Varying a minibinder against 4-carboxymuconolactone decarboxylase

The surface covered by this binder was a mostly helical patch near the N-terminus of 4-carboxymuconolactone decarboxylase from Actinomycetes. Along one side ran leucines and alanines, and beside them lay a stretch rich in arginines and aspartates. A 92-residue minibinder met this patch mainly with its second and third helices. All the structures and binding effects described here were computed, not measured.

The target sequence: MNDRLALGLARQAELAGPDDRRRDTYARVARIAPDLPRLAIEFAWGDIHRRPGLDAARRELVVLGALIALGGVHAQIESHLDSALNAGLSPGELVEAIMQALPYAGFPRVFAAMDLACDVFERRGVVPARPPDMKE

The starting binder: GPLSGGVTREEFDSLLALYREMRDQEPIDPMDLAQFYLQVVWLLAAVRDPEVRAAANRLLSLLERRVFPGEGVSEEEIDAAAADYFRRLRDQ

The predicted pose of the binder on its target:
């Protein structure tokens, strides 16, 4: 039996957690394209994210880099900032990951991502243990 | 049109039948649970009553915890949330 949906849902539940906005988007989209939310669960979470050889936290860093560079996908960046925290990355590590995108994605996209990170940190009640500063 | 309507009787009956088929198995098959989960999510677009929406989201959260190992959610908890959801959905 093909369990791709159940495996994908389990992975999404572990890392993305409950998200009313995501559920609402899935519901709206499914009325005209039901396979798209199902594929997001099965393929992105079930098939790709569950591959051995790279842990969940490192996978989330790659995802964030790609989404930041793509630009304009604020809901997805915010969702994957949550997933990265749930995978065990610290707020400080996420700030550094977003900073690392700067030479390749540019200031507008990085500022947008940093603003989203502020929103996520405030909602979760977390802060970087010590803000990165200009020591170098 | 269909994008503006509420939950039809056929949709309600189909979802209830899916739930009953899932619950006929012991233990609950994770694939059946995932399929039921997805259908509850699909119907959120037709749910406008905040109390029905809250009941749906409570049920969905329990189903997510059940499918994710290490979270203790009993079948009794799922049944209670499902009963509340179906009752409110029918009354919408």
């Amino acid at each position: 039996m093909n369990d791709r949906l159940a495996l994908g849902l389990a992975r999404q539940a572990e890392l993305a957690g409950p998200d009313d906005r995501r559920r609402d988007t899935y519901a709206r989209v499914a009325r005209i394209a039901p396979d798209l939310p199902r594929l997001a669960i099965e393929f992105a979470w079930g098939d790709i994210h569950r591959r051995p050889g790279l842990d969940a936290a490192r996978r989330e860093l790659v995802v964030l880099g790609a989404l930041i560079a793509l630009g304009g996908v604020h809901a997805q960046i915010e969702s994957h900032l949550d997933s990265a925290l749930n995978a065990g990355l610290s707020p400080g590590e996420l700030v550094e990951a977003i900073m690392q995108a700067l030479p390749y994605a540019g200031f507008p996209r990085v500022f947008a991502a940093m603003d989203l990170a502020c929103d996520v940190f405030e909602r979760r009640g977390v802060v970087p243990a010590r803000p990165p500063d200009m020591k170098e | 049109g269909p994008l503006s309507g509420g939950v039809t009787r056929e949709e309600f009956d189909s979802l209830l039948a899916l739930y009953r088929e899932m619950r006929d198995q012991e233990p609950i098959d994770p694939m059946d649970l995932a399929q039921f989960y997805l259908q509850v999510v699909w119907l959120l677009a037709a749910v406008r009553d905040p109390e029905v929406r809250a009941a749906a989201n409570r049920l969905l959260s329990l189903l997510e915890r059940r499918v994710f190992p290490g979270e203790g959610v009993s079948e009794e908890e799922i049944d209670a949330a499902a009963a509340d959801y179906f009752r409110r959905l029918r009354d919408q």

Each trial was built on the running best, initially the starting binder, and judged against it. Every change was in the binder, and changes were carried forward only where stated.

Trial 1 made the change E64K in the third helix, where the glutamate lay against target A13 and formed a salt bridge with target R23. This was predicted to weaken binding greatly. No reliable bound arrangement emerged, plausibly because lysine put a positive charge beside an arginine, turning attraction into repulsion.

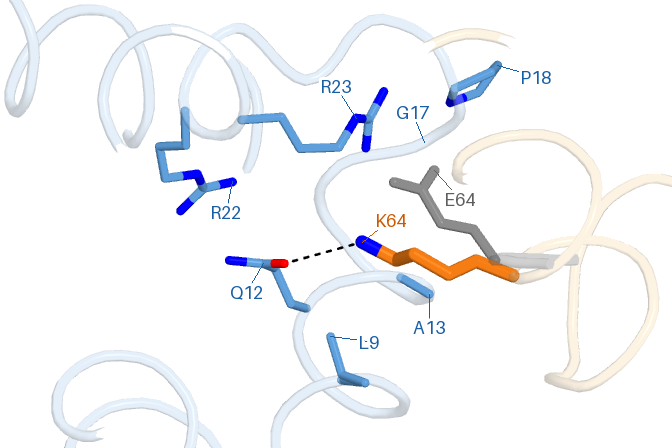
E64K near target A13, R22 and R23, with the old side chain gray, the new one orange and target residues blue. Dashes in these pictures mark polar contacts in a single prediction; a bond that most other predictions lack is treated as absent in the text.

Trial 2 combined W42A/L60W/V67K. Binder W42 had rested on target A30 and P34, L60 on target R23, and V67 on target L9 and A10. The modelled interaction got much weaker, and the binder's placement became uncertain. Losing a broad ring, adding bulk beside the arginine and charging a nonpolar contact could each have contributed.

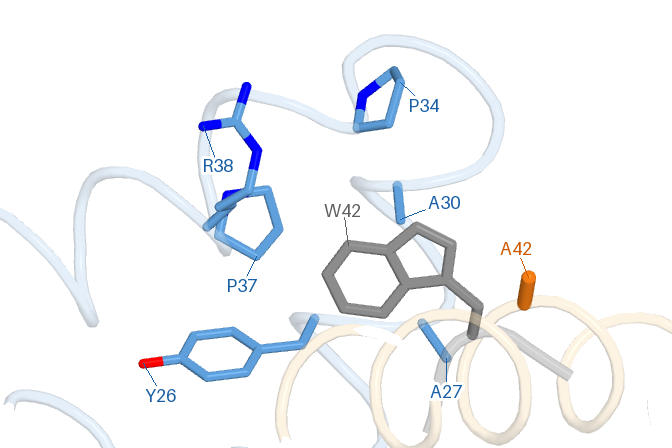
W42A overlaid on the earlier pose, near target A30 and P34.

In trial 3, P30W/N57E replaced a proline that grazed target A6 and an asparagine that hydrogen-bonded to target R23. The result was a predicted loss, with no dependable structure to inspect. Glutamate might seem a natural partner for arginine, but its effect could not be separated from that of the bulky tryptophan.

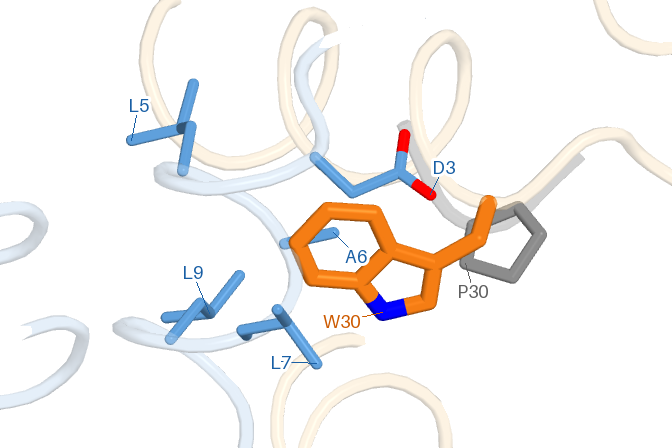
P30W overlaid on the earlier pose, near target L5 and A6.

Trial 4 tested E64D, shortening the acid that touched target A13 and paired with target R23. It was predicted to destabilize the complex severely, and the binding geometry was left unresolved. Since the charge was unchanged, the reach or helical preference of glutamate probably mattered too.

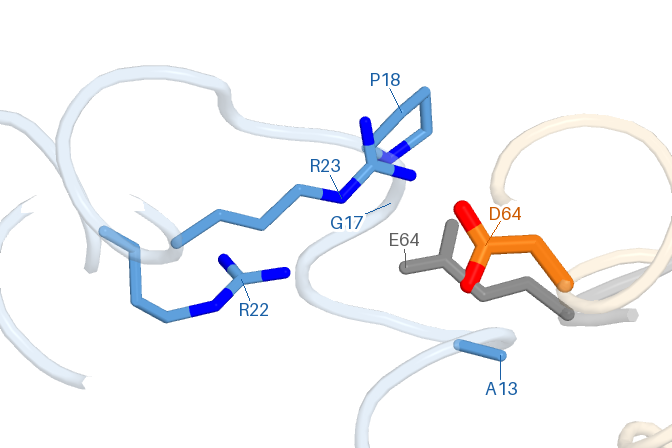
E64D overlaid on the earlier pose, near target A13 and R23.

Trial 5 brought V41S/L44F/V67T. Binder V41 and L44 had both leaned on target R23, and V67 on target L9 and A10. Predicted binding weakened, and the new contacts could not be assigned. Hydroxyl groups may have suited these packed sites poorly, or the phenylalanine may have been too large.

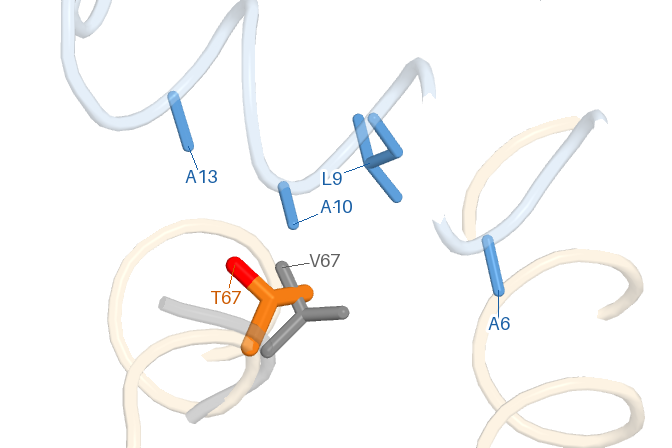
V67T overlaid on the earlier pose, near target L9 and A10.

Trial 6, A46L/R53L, altered an alanine at the fringe of target R31 and an arginine salt-bridged to target D24. The modelled interaction got weaker, without a trustworthy pose. Leucine cannot pair with an aspartate, which offered one likely cost, although neither change was tested alone.

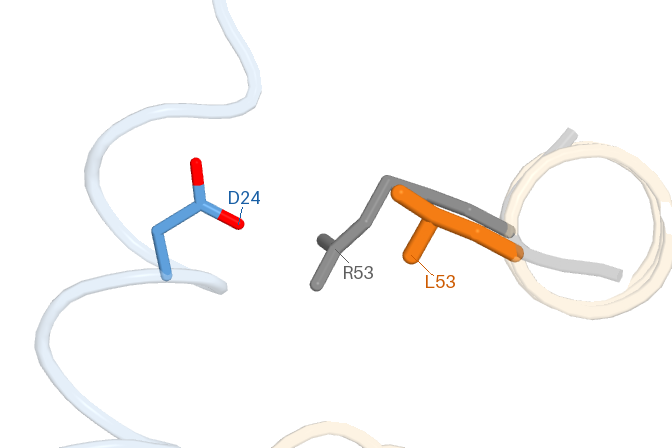
R53L beside target D24.

Trial 7 introduced M31A/F68I. The methionine, in the second helix, had touched target L5, and the phenylalanine, in the loop after the third helix, target E14. Together they were predicted to strengthen binding, and this variant became the running best. Binder A31 only brushed the target's N-terminal residues, I68 settled against target A13, and V41 and L44 lost their packing with target R23. Smaller side chains may have let this end sit more comfortably, but the contacts did not clearly explain the gain.

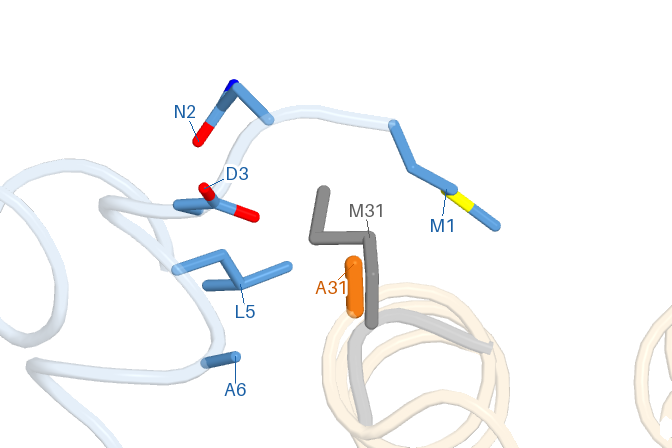
M31A near target M1, N2, D3, L5 and A6.

Trial 8 tried S4Q/D32Y/V67W. Binder S4 had skimmed target R31, D32 had no lasting partner, and V67 lay on target L9 and A10. A large predicted loss followed. Q4 made no steady contact, Y32 just reached target M1, and W67 kept the valine's partners. Elsewhere, binder L38 left target R38, and V41 shifted from target Y26 to R23, suggesting that added bulk had nudged the second helix.

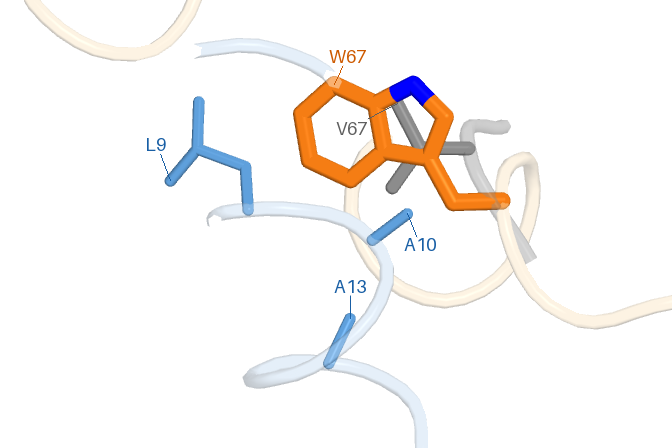
V67W near target L9, A10 and A13.

In trial 9, W42M/E64W replaced the ring on target A30 and P34 and the acid paired with target R23. The complex was predicted to be far less stable, and no convincing pose was found. Removing the glutamate was a likely cause, given the single changes at that position, though the smaller methionine may have added to it.

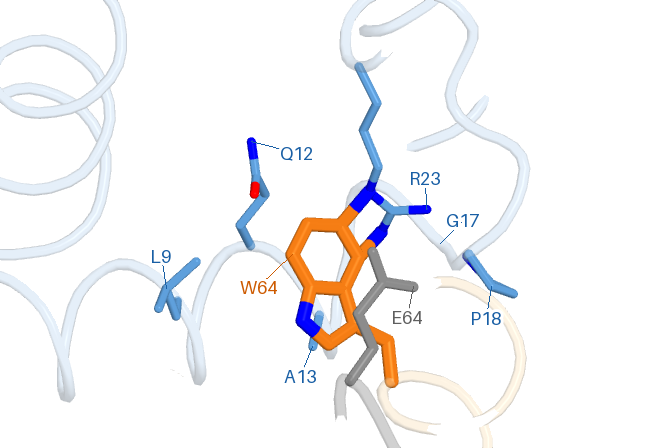
E64W near target A13, P18 and R23.

Trial 10 made the single change S61D, at a third-helix serine that hydrogen-bonded to target R23. The modelled interaction got much stronger, so S61D joined M31A/F68I in the running best. The aspartate formed a salt bridge with target R23, binder V41 and L44 returned to that arginine, with V41 leaving target Y26, and binder N57 gained contact with target D20. An arginine can engage more than one carboxylate, and a second acid about one helical turn from binder E64 apparently outweighed any repulsion from nearby target D20.

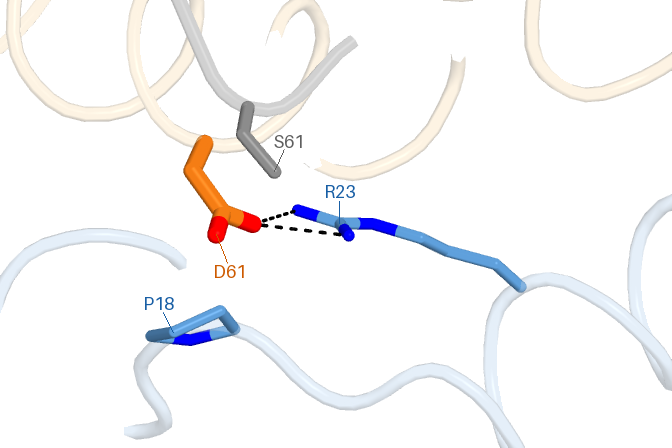
S61D near target P18 and R23.

Trial 11 combined A45I/R53Y/I68F. Binder A45 had sat against target A27 and R31, R53 had paired with target D24, and I68 had touched target A13 and E14. Predicted binding weakened sharply. I45 now met target R28 and R31, Y53 packed and hydrogen-bonded with target D24, and F68 kept only target E14. The lost charge pair, crowding at the alanine site and the returning phenylalanine were all possible causes.

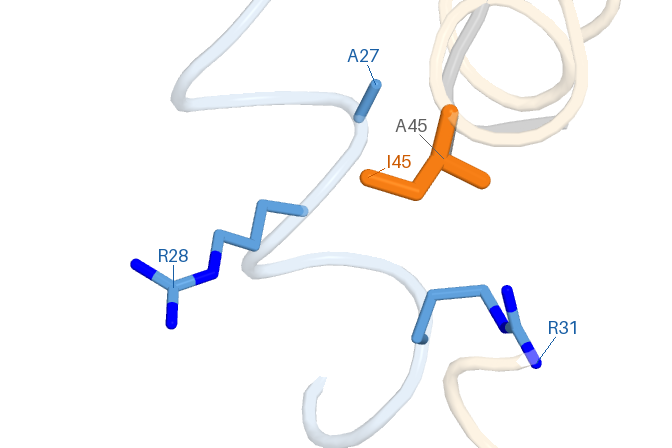
A45I near target A27, R28 and R31.

Trial 12, A34L/N57R, changed an alanine nestled against target L5 and A6, and the asparagine that touched target D20 and hydrogen-bonded to target R23. The predicted loss was large, and the binder could not be placed reliably. Leucine may have overfilled a tight space, while the new arginine may have repelled the target's.

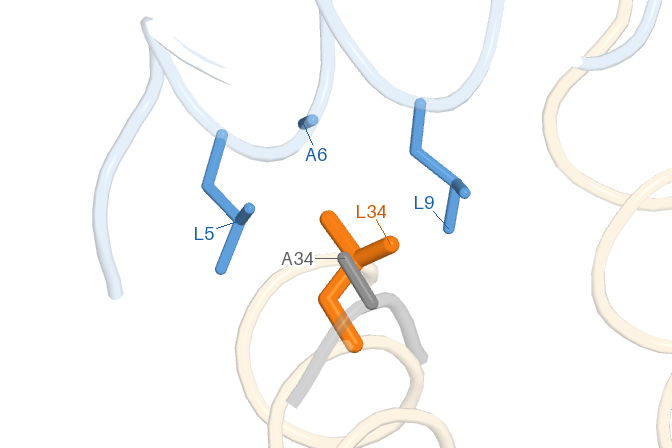
A34L near target L5, A6 and L9.

Trial 13 applied A34F/A45Q/V67D to three small nonpolar residues, which had faced target L5 and A6, A27 and R31, and L9 and A10, respectively. This was predicted to destabilize the complex greatly, leaving no clear pose. Larger side chains plausibly held the helices apart, and an aspartate would be costly to bury against nonpolar neighbours.

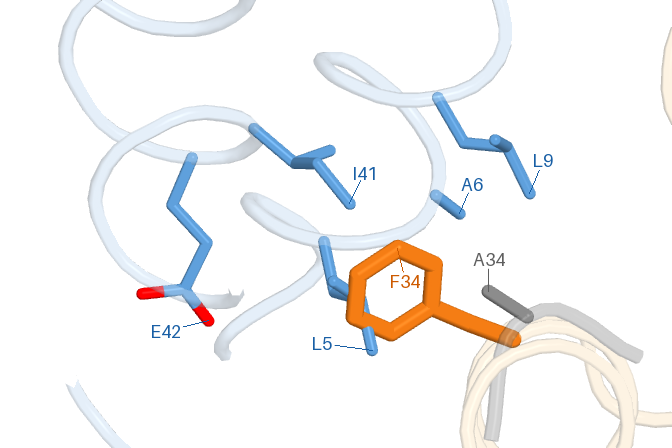
A34F overlaid on the earlier pose, near target L5, A6 and L9.

In trial 14, A34Y/D61Q replaced the alanine on target L5 and A6 and the aspartate bridged to target R23. The modelled interaction became far weaker, and its geometry was uncertain. Glutamine gave up a charge that had appeared valuable, and tyrosine probably needed more room than the site offered.

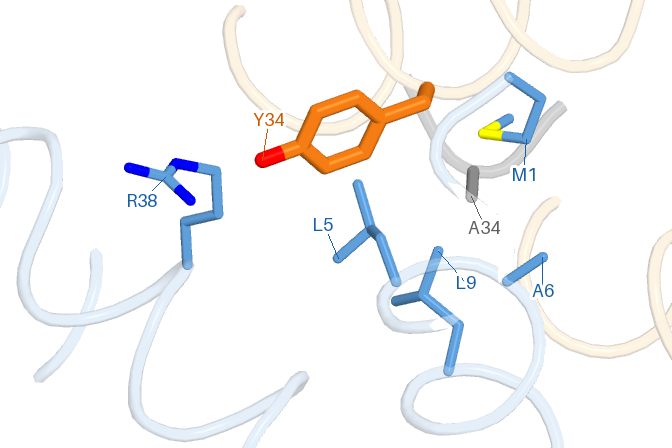
A34Y near target L5, A6, L9 and R38.

Trial 15 brought P30N/Q35E/N57H. Binder P30 and Q35 had made only glancing contact with target A6 and L5, respectively, while N57 touched target D20 and hydrogen-bonded to target R23. The outcome was a predicted gain, and all three changes entered the running best. N30 remained peripheral, E35 lay against target L5 and formed a salt bridge with target R38, and H57 both packed and hydrogen-bonded with target D20 and R23. The new charge pair and the bridging histidine were both plausible contributors, but neither was isolated.

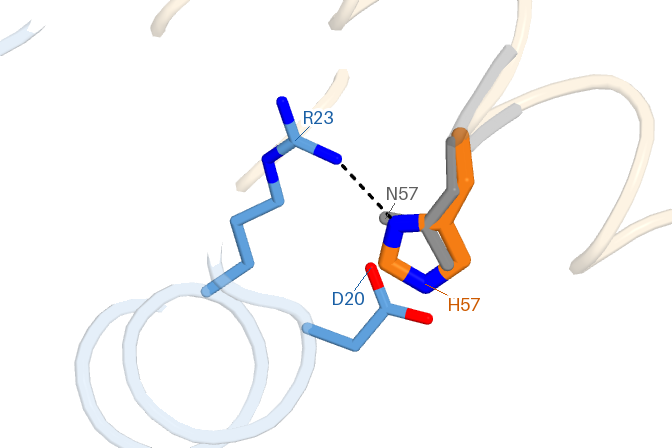
N57H near target D20 and R23.

Trial 16 tested L44Y/E64D/I68M. Binder L44 had lightly touched target R23, D24 and A27, E64 had met target A13 and paired with target R23, and I68 had rested on target A13 and E14. The set was predicted to weaken binding greatly. Y44 packed against target D24 and A27, while D64 and M68 kept the old partners, salt bridge included. The contacts therefore did not explain the loss, though E64D had also fared badly alone, so aspartate may have made that bridge with poorer geometry.

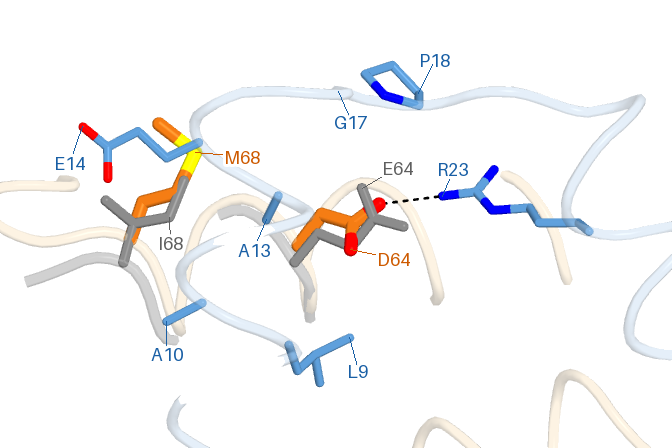
E64D and I68M near target A13, E14 and R23.

Trial 17 made the change V41Y in the second helix, where the valine lay against target R23. A large predicted loss resulted. The tyrosine still touched that arginine and also reached target Y26. Added contact need not mean a better fit, and the ring probably crowded a space suited to valine.

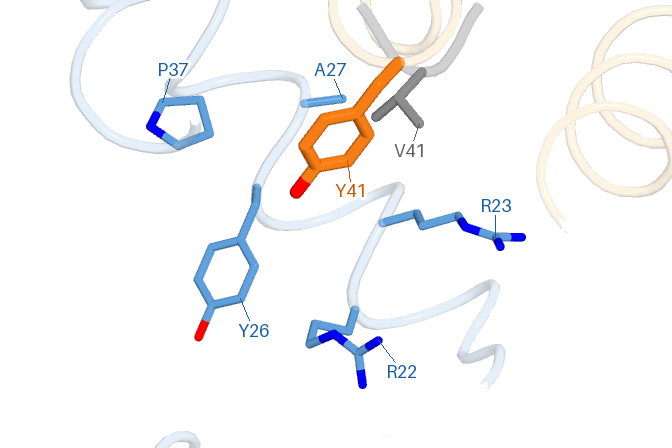
V41Y near target R23, Y26 and A27.

Trial 18 combined E35F/L38E/L60Q. Binder E35 had touched target L5 and paired with target R38, L38 had packed against both, and L60 had lain along target R23. The modelled interaction got much weaker. F35 scarcely reached target L5, E38 took over the bridge to target R38, and Q60 stayed on target R23. However, binder V41 lost its packing and H57 its hydrogen bond with target R23, and binder E64 left target A13. Making two leucines polar may have loosened the interface in a way that the relocated bridge could not repay.

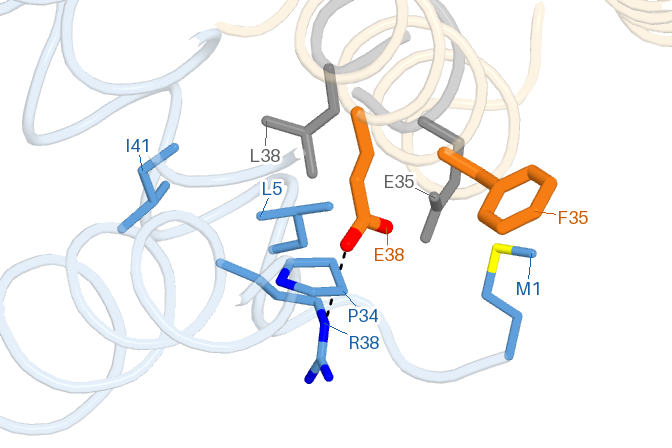
L38E and E35F near target L5 and R38.

Trial 19 paired E11L/I68K, changing a first-helix glutamate with no steady target contact and the loop isoleucine on target A13 and E14. Predicted binding was essentially unchanged, and the running best stayed as it was. L11 remained off the interface, K68 kept both partners, and binder D61 gained contact with target P18. Lysine's hydrocarbon stem may have stood in for isoleucine, with its charge tolerated near the target's glutamate.

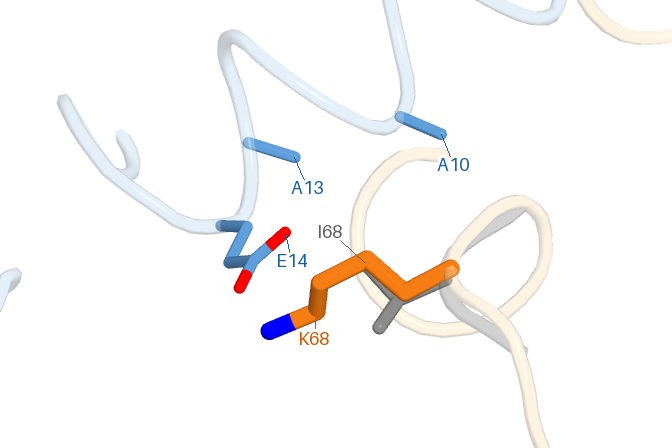
I68K near target A10, A13 and E14.

The best design overall was therefore the one from trial 15. It carried P30N/M31A/Q35E/N57H/S61D/F68I, had a confidently modelled interface, and was predicted to bind far more strongly than the starting binder.

Its sequence: GPLSGGVTREEFDSLLALYREMRDQEPIDNADLAEFYLQVVWLLAAVRDPEVRAAAHRLLDLLERRVIPGEGVSEEEIDAAAADYFRRLRDQ

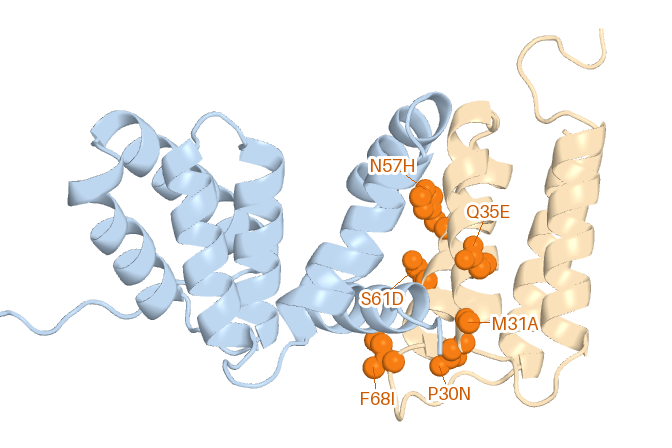
The whole final complex, with the target pale blue, the binder pale orange and side chains that differ from the start as orange spheres.

So what did this target want from a binder? Above all, the predictions favored surrounding target R23, with binder D61 and E64 supplying salt bridges, H57 a hydrogen bond, and V41 and L60 nonpolar packing. Aspartate at 61 was the one predicted gain traced to a single change, and at 64 even another acid failed to replace glutamate. The favored design also paired binder R53 with target D24 and binder E35 with target R38, although the evidence for those came from combined changes.

Against the target's helices, the predictions favored compact nonpolar side chains: binder A34 on target L5 and A6, A45 on target A27 and R31, and V67 on target L9 and A10. Larger ones had their places, with binder L38 on target L5 and R38, W42 on target A30, and the unvaried Y37 on target L9, while position 68 appeared to accept isoleucine or lysine. The things to avoid were positive charge facing target R23, a shortened acid at 64 and a large ring at 41. Less certainly, because those changes came in groups, the predictions also disfavored bulk at binder positions 34, 45 and 67, and polar replacements for the valines and leucines that lined the interface.